# Minibinder mutations at the interface with a tautomerase

The target is a tautomerase enzyme.

Target sequence: MPITLTIPEGLLSDEAQADAFAGLTDALLEVSGLTGNPFMTANVVGSIHNLPKGHVLAAGKPVDAAFIELKLPMVALTTPEAKRAFLEKATDIIEKAAGGRLKREHIWSNIVYAPEGGWGIAGESYSNADLGQAIAASAAA

Starting binder sequence: NYVERLKQIVKNLKEAADDLQRKVDELEKQGGGDPELIAEIKNIIEAMKILIEVRLANAKKIEEDAEKAQQ

A model of the two together, with the target as the first chain:
């Protein structure tokens, strides 16, 4: 379940970036109610993108901003409450990590859903039922 | 606390699963629903039900572990 954090170069130290991404990972697991699930923990993945100055933009102009994208299968964070909880926590985490260098209004976040069967792990396509079963089997282990 | 959050997640998921089941039942009564779409929705409902049980089992284990630690 990829999390992408996009920030302008120099906004966060390497340590602040690592801590922020660890926080985003924990927030997803907590909001999902799957903290400690081995399959979920191993498959919350992502990347941190530091873009050159002038390549992070709002209204067509360079800006100090952060973008948080979460890609999910349709079975994950299915309720409006779960979506809201993740987006709020993610924003709080990045705002705190920025230490006042980033306006909250300049933190954008979104959730992107894959269609049924459009979720690949190790070259295997997972249906929503397959994902549910893998998560459940992992909980039993 | 975490157990109460799990129970709230389960309550919300049960309501969402019930709503989605009613929509599937309505589509099937009409006899004109797209069979592939109906099958996809049923897969999502199945996964929701499985994951409800995972969360309930986790909450029960946490409560049992907390009770044993008090003994």

Every structure and outcome here is a computational prediction, with no laboratory measurement behind it.

## The two binder helices

With valine 54 to isoleucine, the binder is predicted to end up binding worse. Val54, in binder helix 2, rests against target Ala136, and the mutant has no reliable placement on the target. The site may lack room for an extra carbon. The starting design remains the current lead.

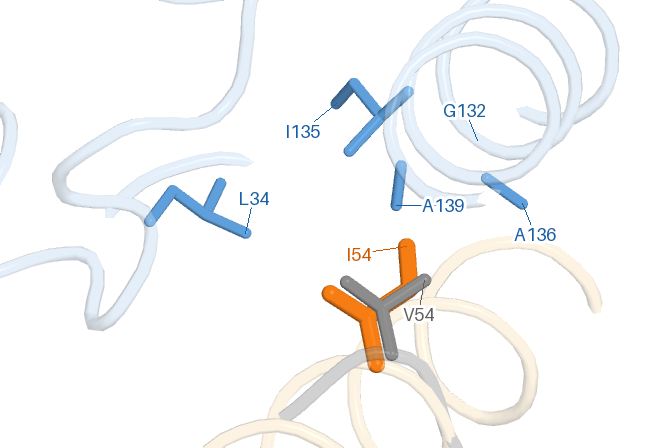
Valine 54 to isoleucine near target Leu34, Ile135 and Ala136, with the old side chain gray, the new one orange and target residues blue. Each close-up shows one of several predicted models, with close polar atoms joined by dashes; only those that persist from model to model count as bonds in the text.

Consider leucine 6 to serine, asparagine 12 to aspartate, leucine 13 to isoleucine and alanine 16 to glutamate, all in helix 1. Predicted affinity is essentially unchanged, and the lead stays. Ser6 gives up the contact with target Gly33, and Ile13 only grazes target Thr79. Asp12 and Glu16 settle against Thr79, although Asp12 brings a like charge near target Glu81. Gains and losses may cancel.

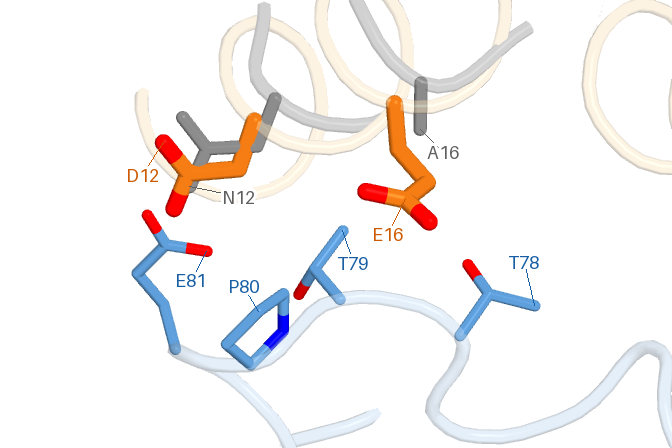
Asparagine 12 to aspartate and alanine 16 to glutamate beside target Thr79 and Glu81.

Should arginine 5 to glutamate, isoleucine 9 to aspartate, asparagine 12 to glutamine and isoleucine 50 to alanine be adopted, the target is expected to be held more weakly. No dependable complex emerges. Binder Arg5 forms a salt bridge with target Glu30, so acids at positions 5 and 9 plausibly replace attraction with repulsion. Ala50 also offers less surface to target Gly132, and the effects cannot be separated.

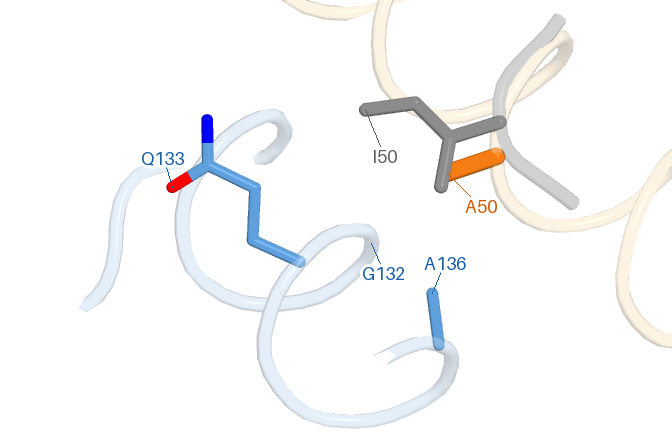
Isoleucine 50 to alanine beside target Gly132, Gln133 and Ala136.

## The middle of helix 2

The alanine 47 to leucine mutant underperforms the current lead in predicted binding. Binder Ala47 fits against target Val75 and Asn128, whereas the leucine version finds no convincing fit. The helix probably lies too close to the target here for a larger side chain.

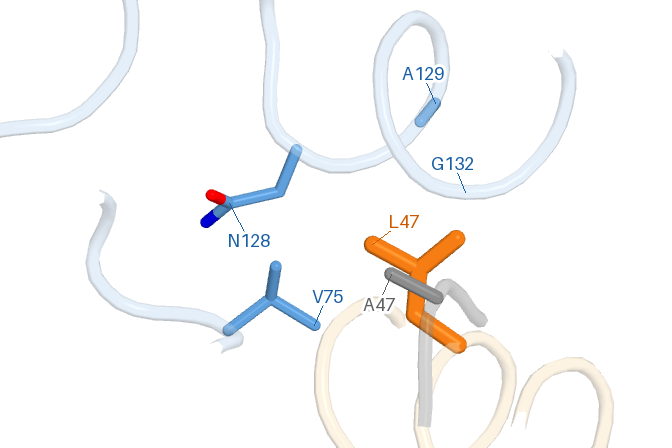
Alanine 47 to leucine among target Val75, Asn128, Ala129 and Gly132.

For asparagine 43 to leucine with isoleucine 50 to alanine, the call is that predicted binding is down. Binder Asn43 lightly touches target Glu116, Asn128 and Ala129, a largely polar patch that may suit leucine poorly. The mutant's position is uncertain. Ala50 has now appeared in two weaker mutants, but never alone.

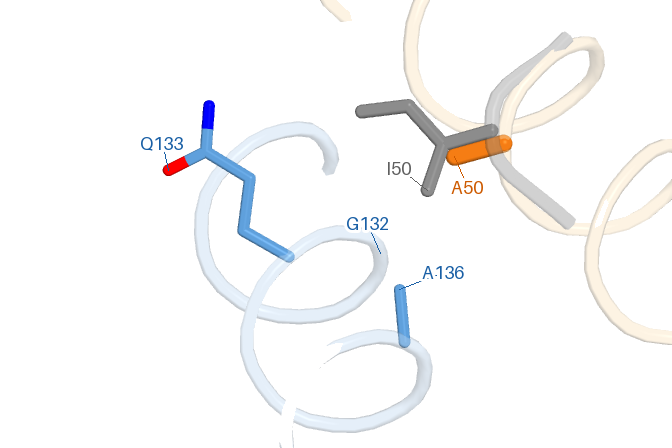
Isoleucine 50 to alanine near target Gly132, Gln133 and Ala136, with the mutant laid onto the earlier design's pose.

As for glutamate 53 to glutamine, the binder is modelled as binding about as well as before, and the lead is kept. Neither side chain makes a lasting target contact, so this charge seems to matter little. Binder Ile50 loses touch with target Gly132 at no evident cost.

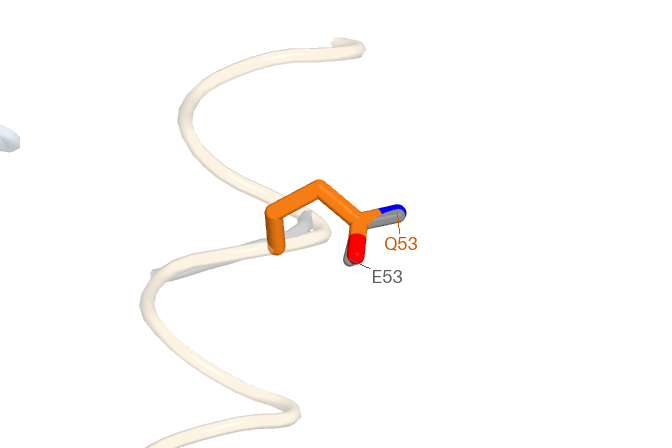
Glutamate 53 to glutamine, with no target residue close enough to be drawn.

Consider isoleucine 44 to leucine with methionine 48 to glutamine. Predicted affinity is raised, and this mutant becomes the current lead. Leu44 keeps the contacts with target Met74 and Asn128 and adds Val75, perhaps because leucine branches farther from the backbone. Met48 only brushed target Val75 and Thr78, while Gln48 lies against Val75 and hydrogen-bonds to its backbone. Either mutation could supply the gain.

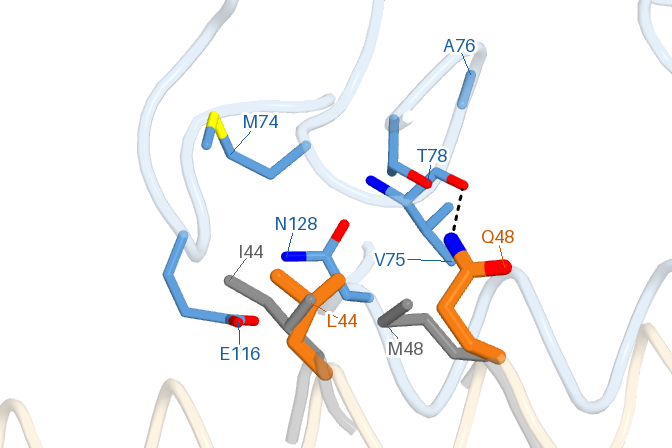
Isoleucine 44 to leucine and methionine 48 to glutamine beside target Met74, Val75, Thr78 and Asn128.

Should alanine 16 to isoleucine, alanine 47 to leucine, leucine 51 to phenylalanine and arginine 55 to phenylalanine be adopted, the predicted hold on the target is far weaker. The mutant cannot be placed with confidence. Leu47 was already unfavorable alone, and Phe51 may crowd target Gly132 and Ile135, where leucine fits. Phe55 cannot reproduce the arginine side chain's hydrogen bonding, presumably forfeiting the link to the backbone of target Ser32.

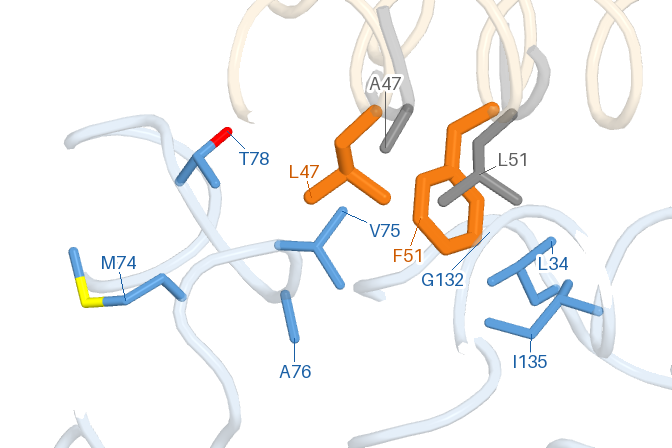
Alanine 47 to leucine and leucine 51 to phenylalanine near target Val75, Gly132 and Ile135, with the mutant laid onto the earlier design's pose.

## Around target Glu116, Thr78 and Ala129

The glutamate 40 to aspartate mutant parallels the current lead in predicted binding and is not carried forward. Both acids, early in binder helix 2, touch target Glu116. The shorter one puts its negative charge close to that residue without an apparent penalty.

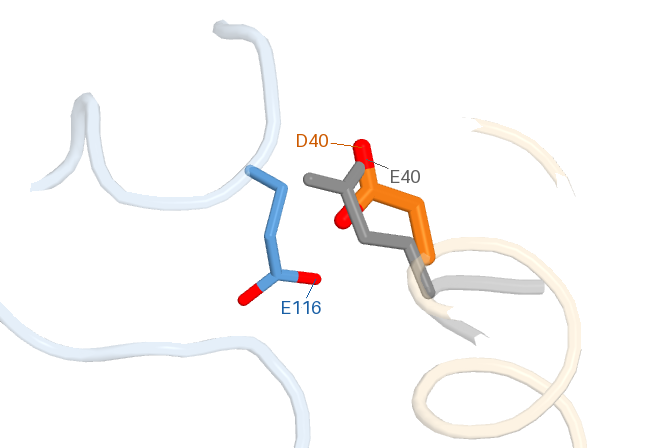
Glutamate 40 to aspartate beside target Glu116.

For leucine 13 to aspartate, glutamate 40 to aspartate and glutamine 48 to methionine, predicted binding is sharply up, and all three enter the lead. The restored Met48 trades the hydrogen bond to target Val75 for packing against Thr78. Asp13 only skims target Thr79, and binder Ala47 and Ile50 regain contacts. Since Asp40 alone was neutral, position 13, position 48 or the combination is the likelier cause, though the contacts do not explain so large a gain.

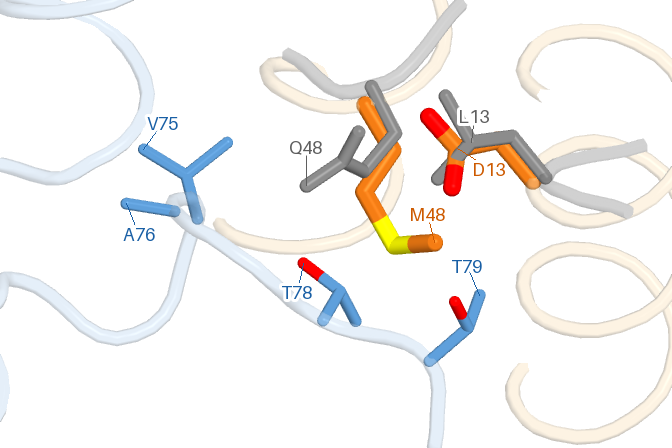
Glutamine 48 to methionine and leucine 13 to aspartate near target Val75, Thr78 and Thr79.

With alanine 47 to glycine, the binder is predicted to bind better, giving a new lead. Gly47 makes only light contact where alanine pressed against target Val75 and Asn128, but a backbone-to-backbone hydrogen bond appears between binder Asn43 and target Ala129. Glycine usually destabilizes a helix, yet here losing the methyl group may allow a closer approach. That reading also fits the loss with leucine.

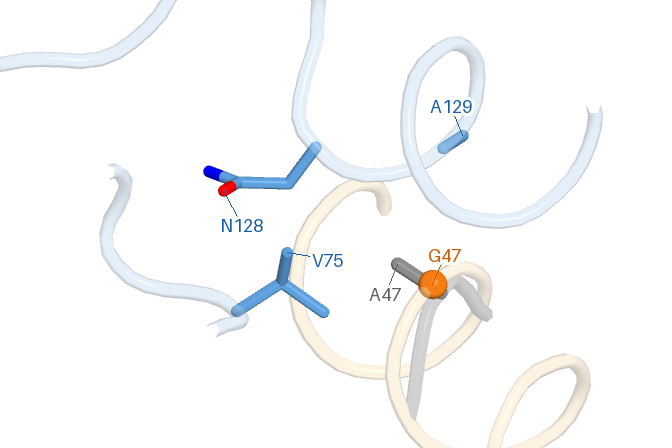
Alanine 47 to glycine beside target Val75, Asn128 and Ala129.

Consider tyrosine 2 to arginine, proline 35 to glutamine, isoleucine 41 to leucine and asparagine 43 to arginine. Computed affinity is raised, and all four pass into the lead. Arg2, Gln35 and Leu41 have no persistent target contacts. Arg43 keeps the contact with target Glu116 and the backbone bond to Ala129, and its positive charge may ease the pairing of binder Asp40 with Glu116. Elsewhere, binder Val54 reaches target Leu34, and binder Asn58 hydrogen-bonds to the backbone of target Gly33. No single mutation can be credited.

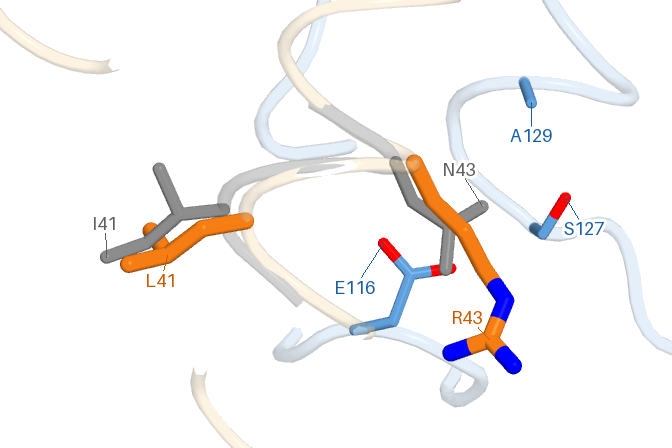
Asparagine 43 to arginine and isoleucine 41 to leucine, shown with target Glu116, Ser127 and Ala129.

Should aspartate 40 to histidine, arginine 43 to aspartate and methionine 48 to glutamate be adopted, the target is expected to be held much more weakly. The model yields no trustworthy arrangement. Asp43 would put a negative charge by target Glu116, and Glu48 would put one where methionine lies against target Thr78. Either may be costly, and the role of His40 is unresolved.

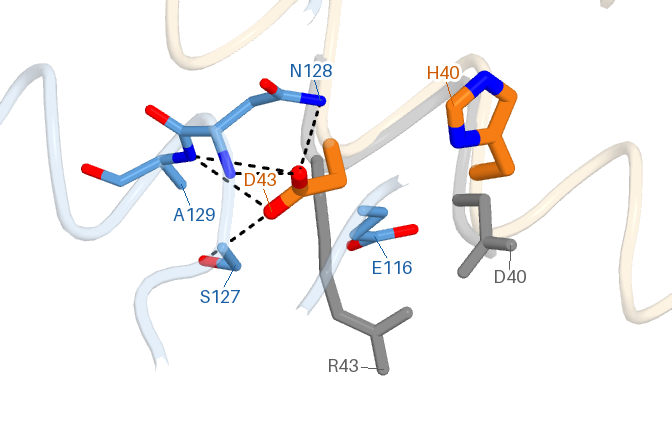
Arginine 43 to aspartate and aspartate 40 to histidine near target Glu116, Asn128 and Ala129.

## The contact face of helix 2

The mutant combining leucine 44 to tryptophan, leucine 51 to isoleucine and valine 54 to alanine falls far below the current lead in predicted binding. Its docking is unresolved. Trp44 may be too bulky for the site at target Met74 and Val75, Ile51 changes the shape presented to target Val75, Gly132 and Ile135, and Ala54 may underfill the space by target Leu34 and Ala136.

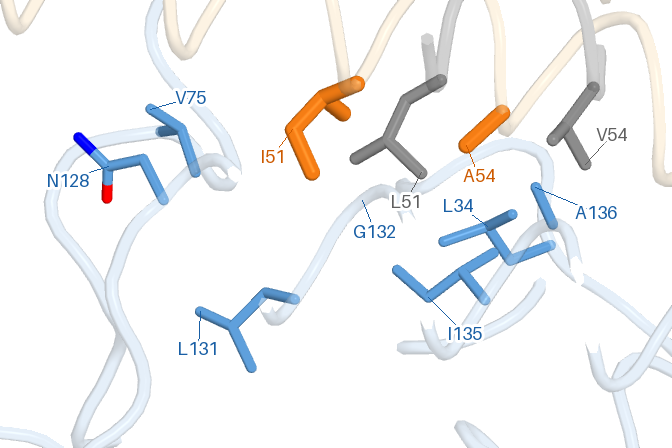
Leucine 51 to isoleucine and valine 54 to alanine among target Leu34, Val75, Ile135 and Ala136.

For alanine 16 to glutamine, aspartate 40 to arginine and glycine 47 to arginine, predicted binding is steeply down, with no credible binding mode. Binder position 16 is peripheral, and Arg40 could in principle complement target Glu116. Arg47 is the likeliest cause, given the earlier preference for small residues there, but it is not tested alone.

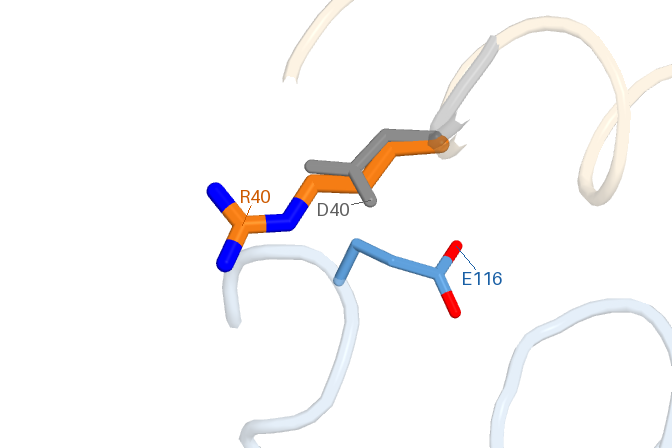
Aspartate 40 to arginine beside target Glu116, with the mutant laid onto the earlier design's pose.

As for leucine 44 to glycine, the binder ends up with worse predicted binding. Leu44 nestles against target Met74, Val75 and Asn128, while glycine loses Met74 and scarcely reaches the others. Unlike position 47, this site appears to need a side chain to fill it.

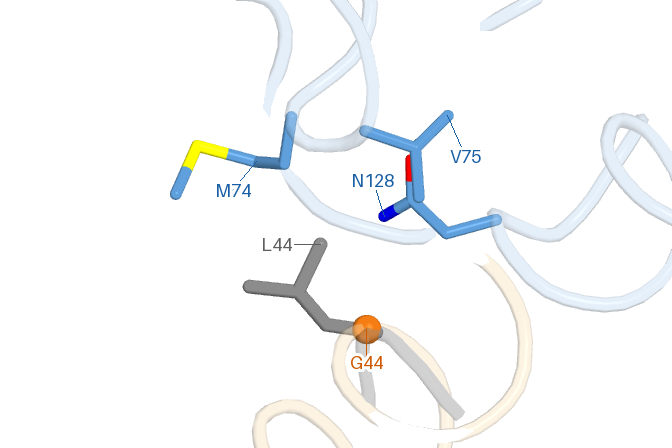
Leucine 44 to glycine beside target Met74, Val75 and Asn128.

Consider leucine 44 to asparagine with methionine 48 to leucine. Predicted affinity is greatly lowered. Asn44 still meets target Met74 and Asn128 but loses Val75, and Leu48 shifts from target Thr78 to Val75. A polar amide probably suits this partly nonpolar site poorly, though Leu48 may share responsibility. A new hydrogen bond from binder Asn12 to target Glu81 does not compensate.

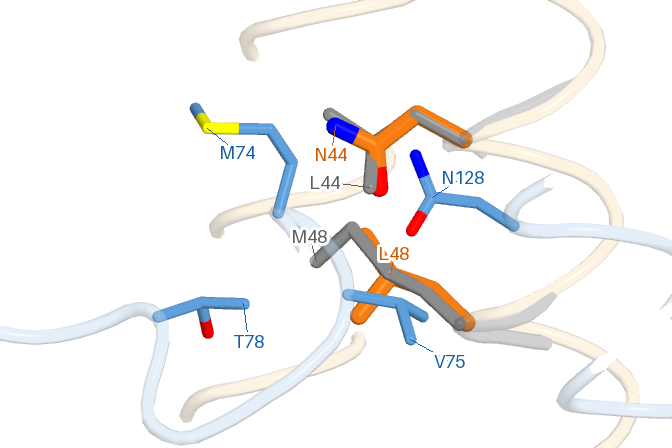
Leucine 44 to asparagine and methionine 48 to leucine near target Met74, Val75, Thr78 and Asn128.

## The complete interface

The best design is the lead that gained Arg2, Gln35, Leu41 and Arg43, and it also carries Asp13, Asp40, Leu44 and Gly47. Its interface is modelled with confidence, and its predicted binding is far better than that of the starting design.

Final binder sequence: NRVERLKQIVKNDKEAADDLQRKVDELEKQGGGDQELIADLKRLIEGMKILIEVRLANAKKIEEDAEKAQQ

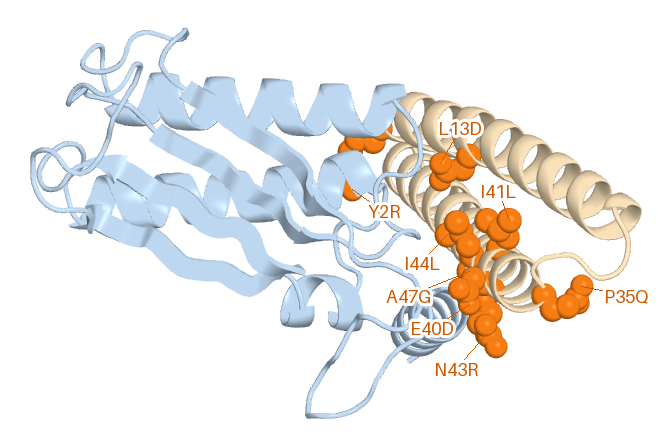
The whole final complex, with the target pale blue, the binder pale orange and side chains that differ from the start as orange spheres.

The predictions favor a closely fitted helix 2 with medium-sized nonpolar side chains. Binder Leu44 covers target Met74, Val75 and Asn128, and Met48 meets target Thr78. Binder Ile50 and Leu51 lie along the target helix at Gly132, and Val54 spans target Leu34 and Ala136. Position 47 does best with glycine. Single mutations support the choices at 44, 47 and 54, while evidence for the rest comes from combinations.

Polar contacts surround this core. Binder Arg5 pairs with target Glu30, Asp13 hydrogen-bonds to target Thr78 in the final model, and Glu46 hydrogen-bonds to target Gln133. Binder Arg43, Arg55 and Asn58 bond to the target backbone at Ala129, Ser32 and Gly33, respectively.

The predictions argue against bulk at binder position 47, enlarging Val54 and removing the side chain at 44. Less certainly, they disfavor aromatic residues at 44, 51 and 55, asparagine at 44, alanine at 50, and acids at 5, 9, 43 and 48.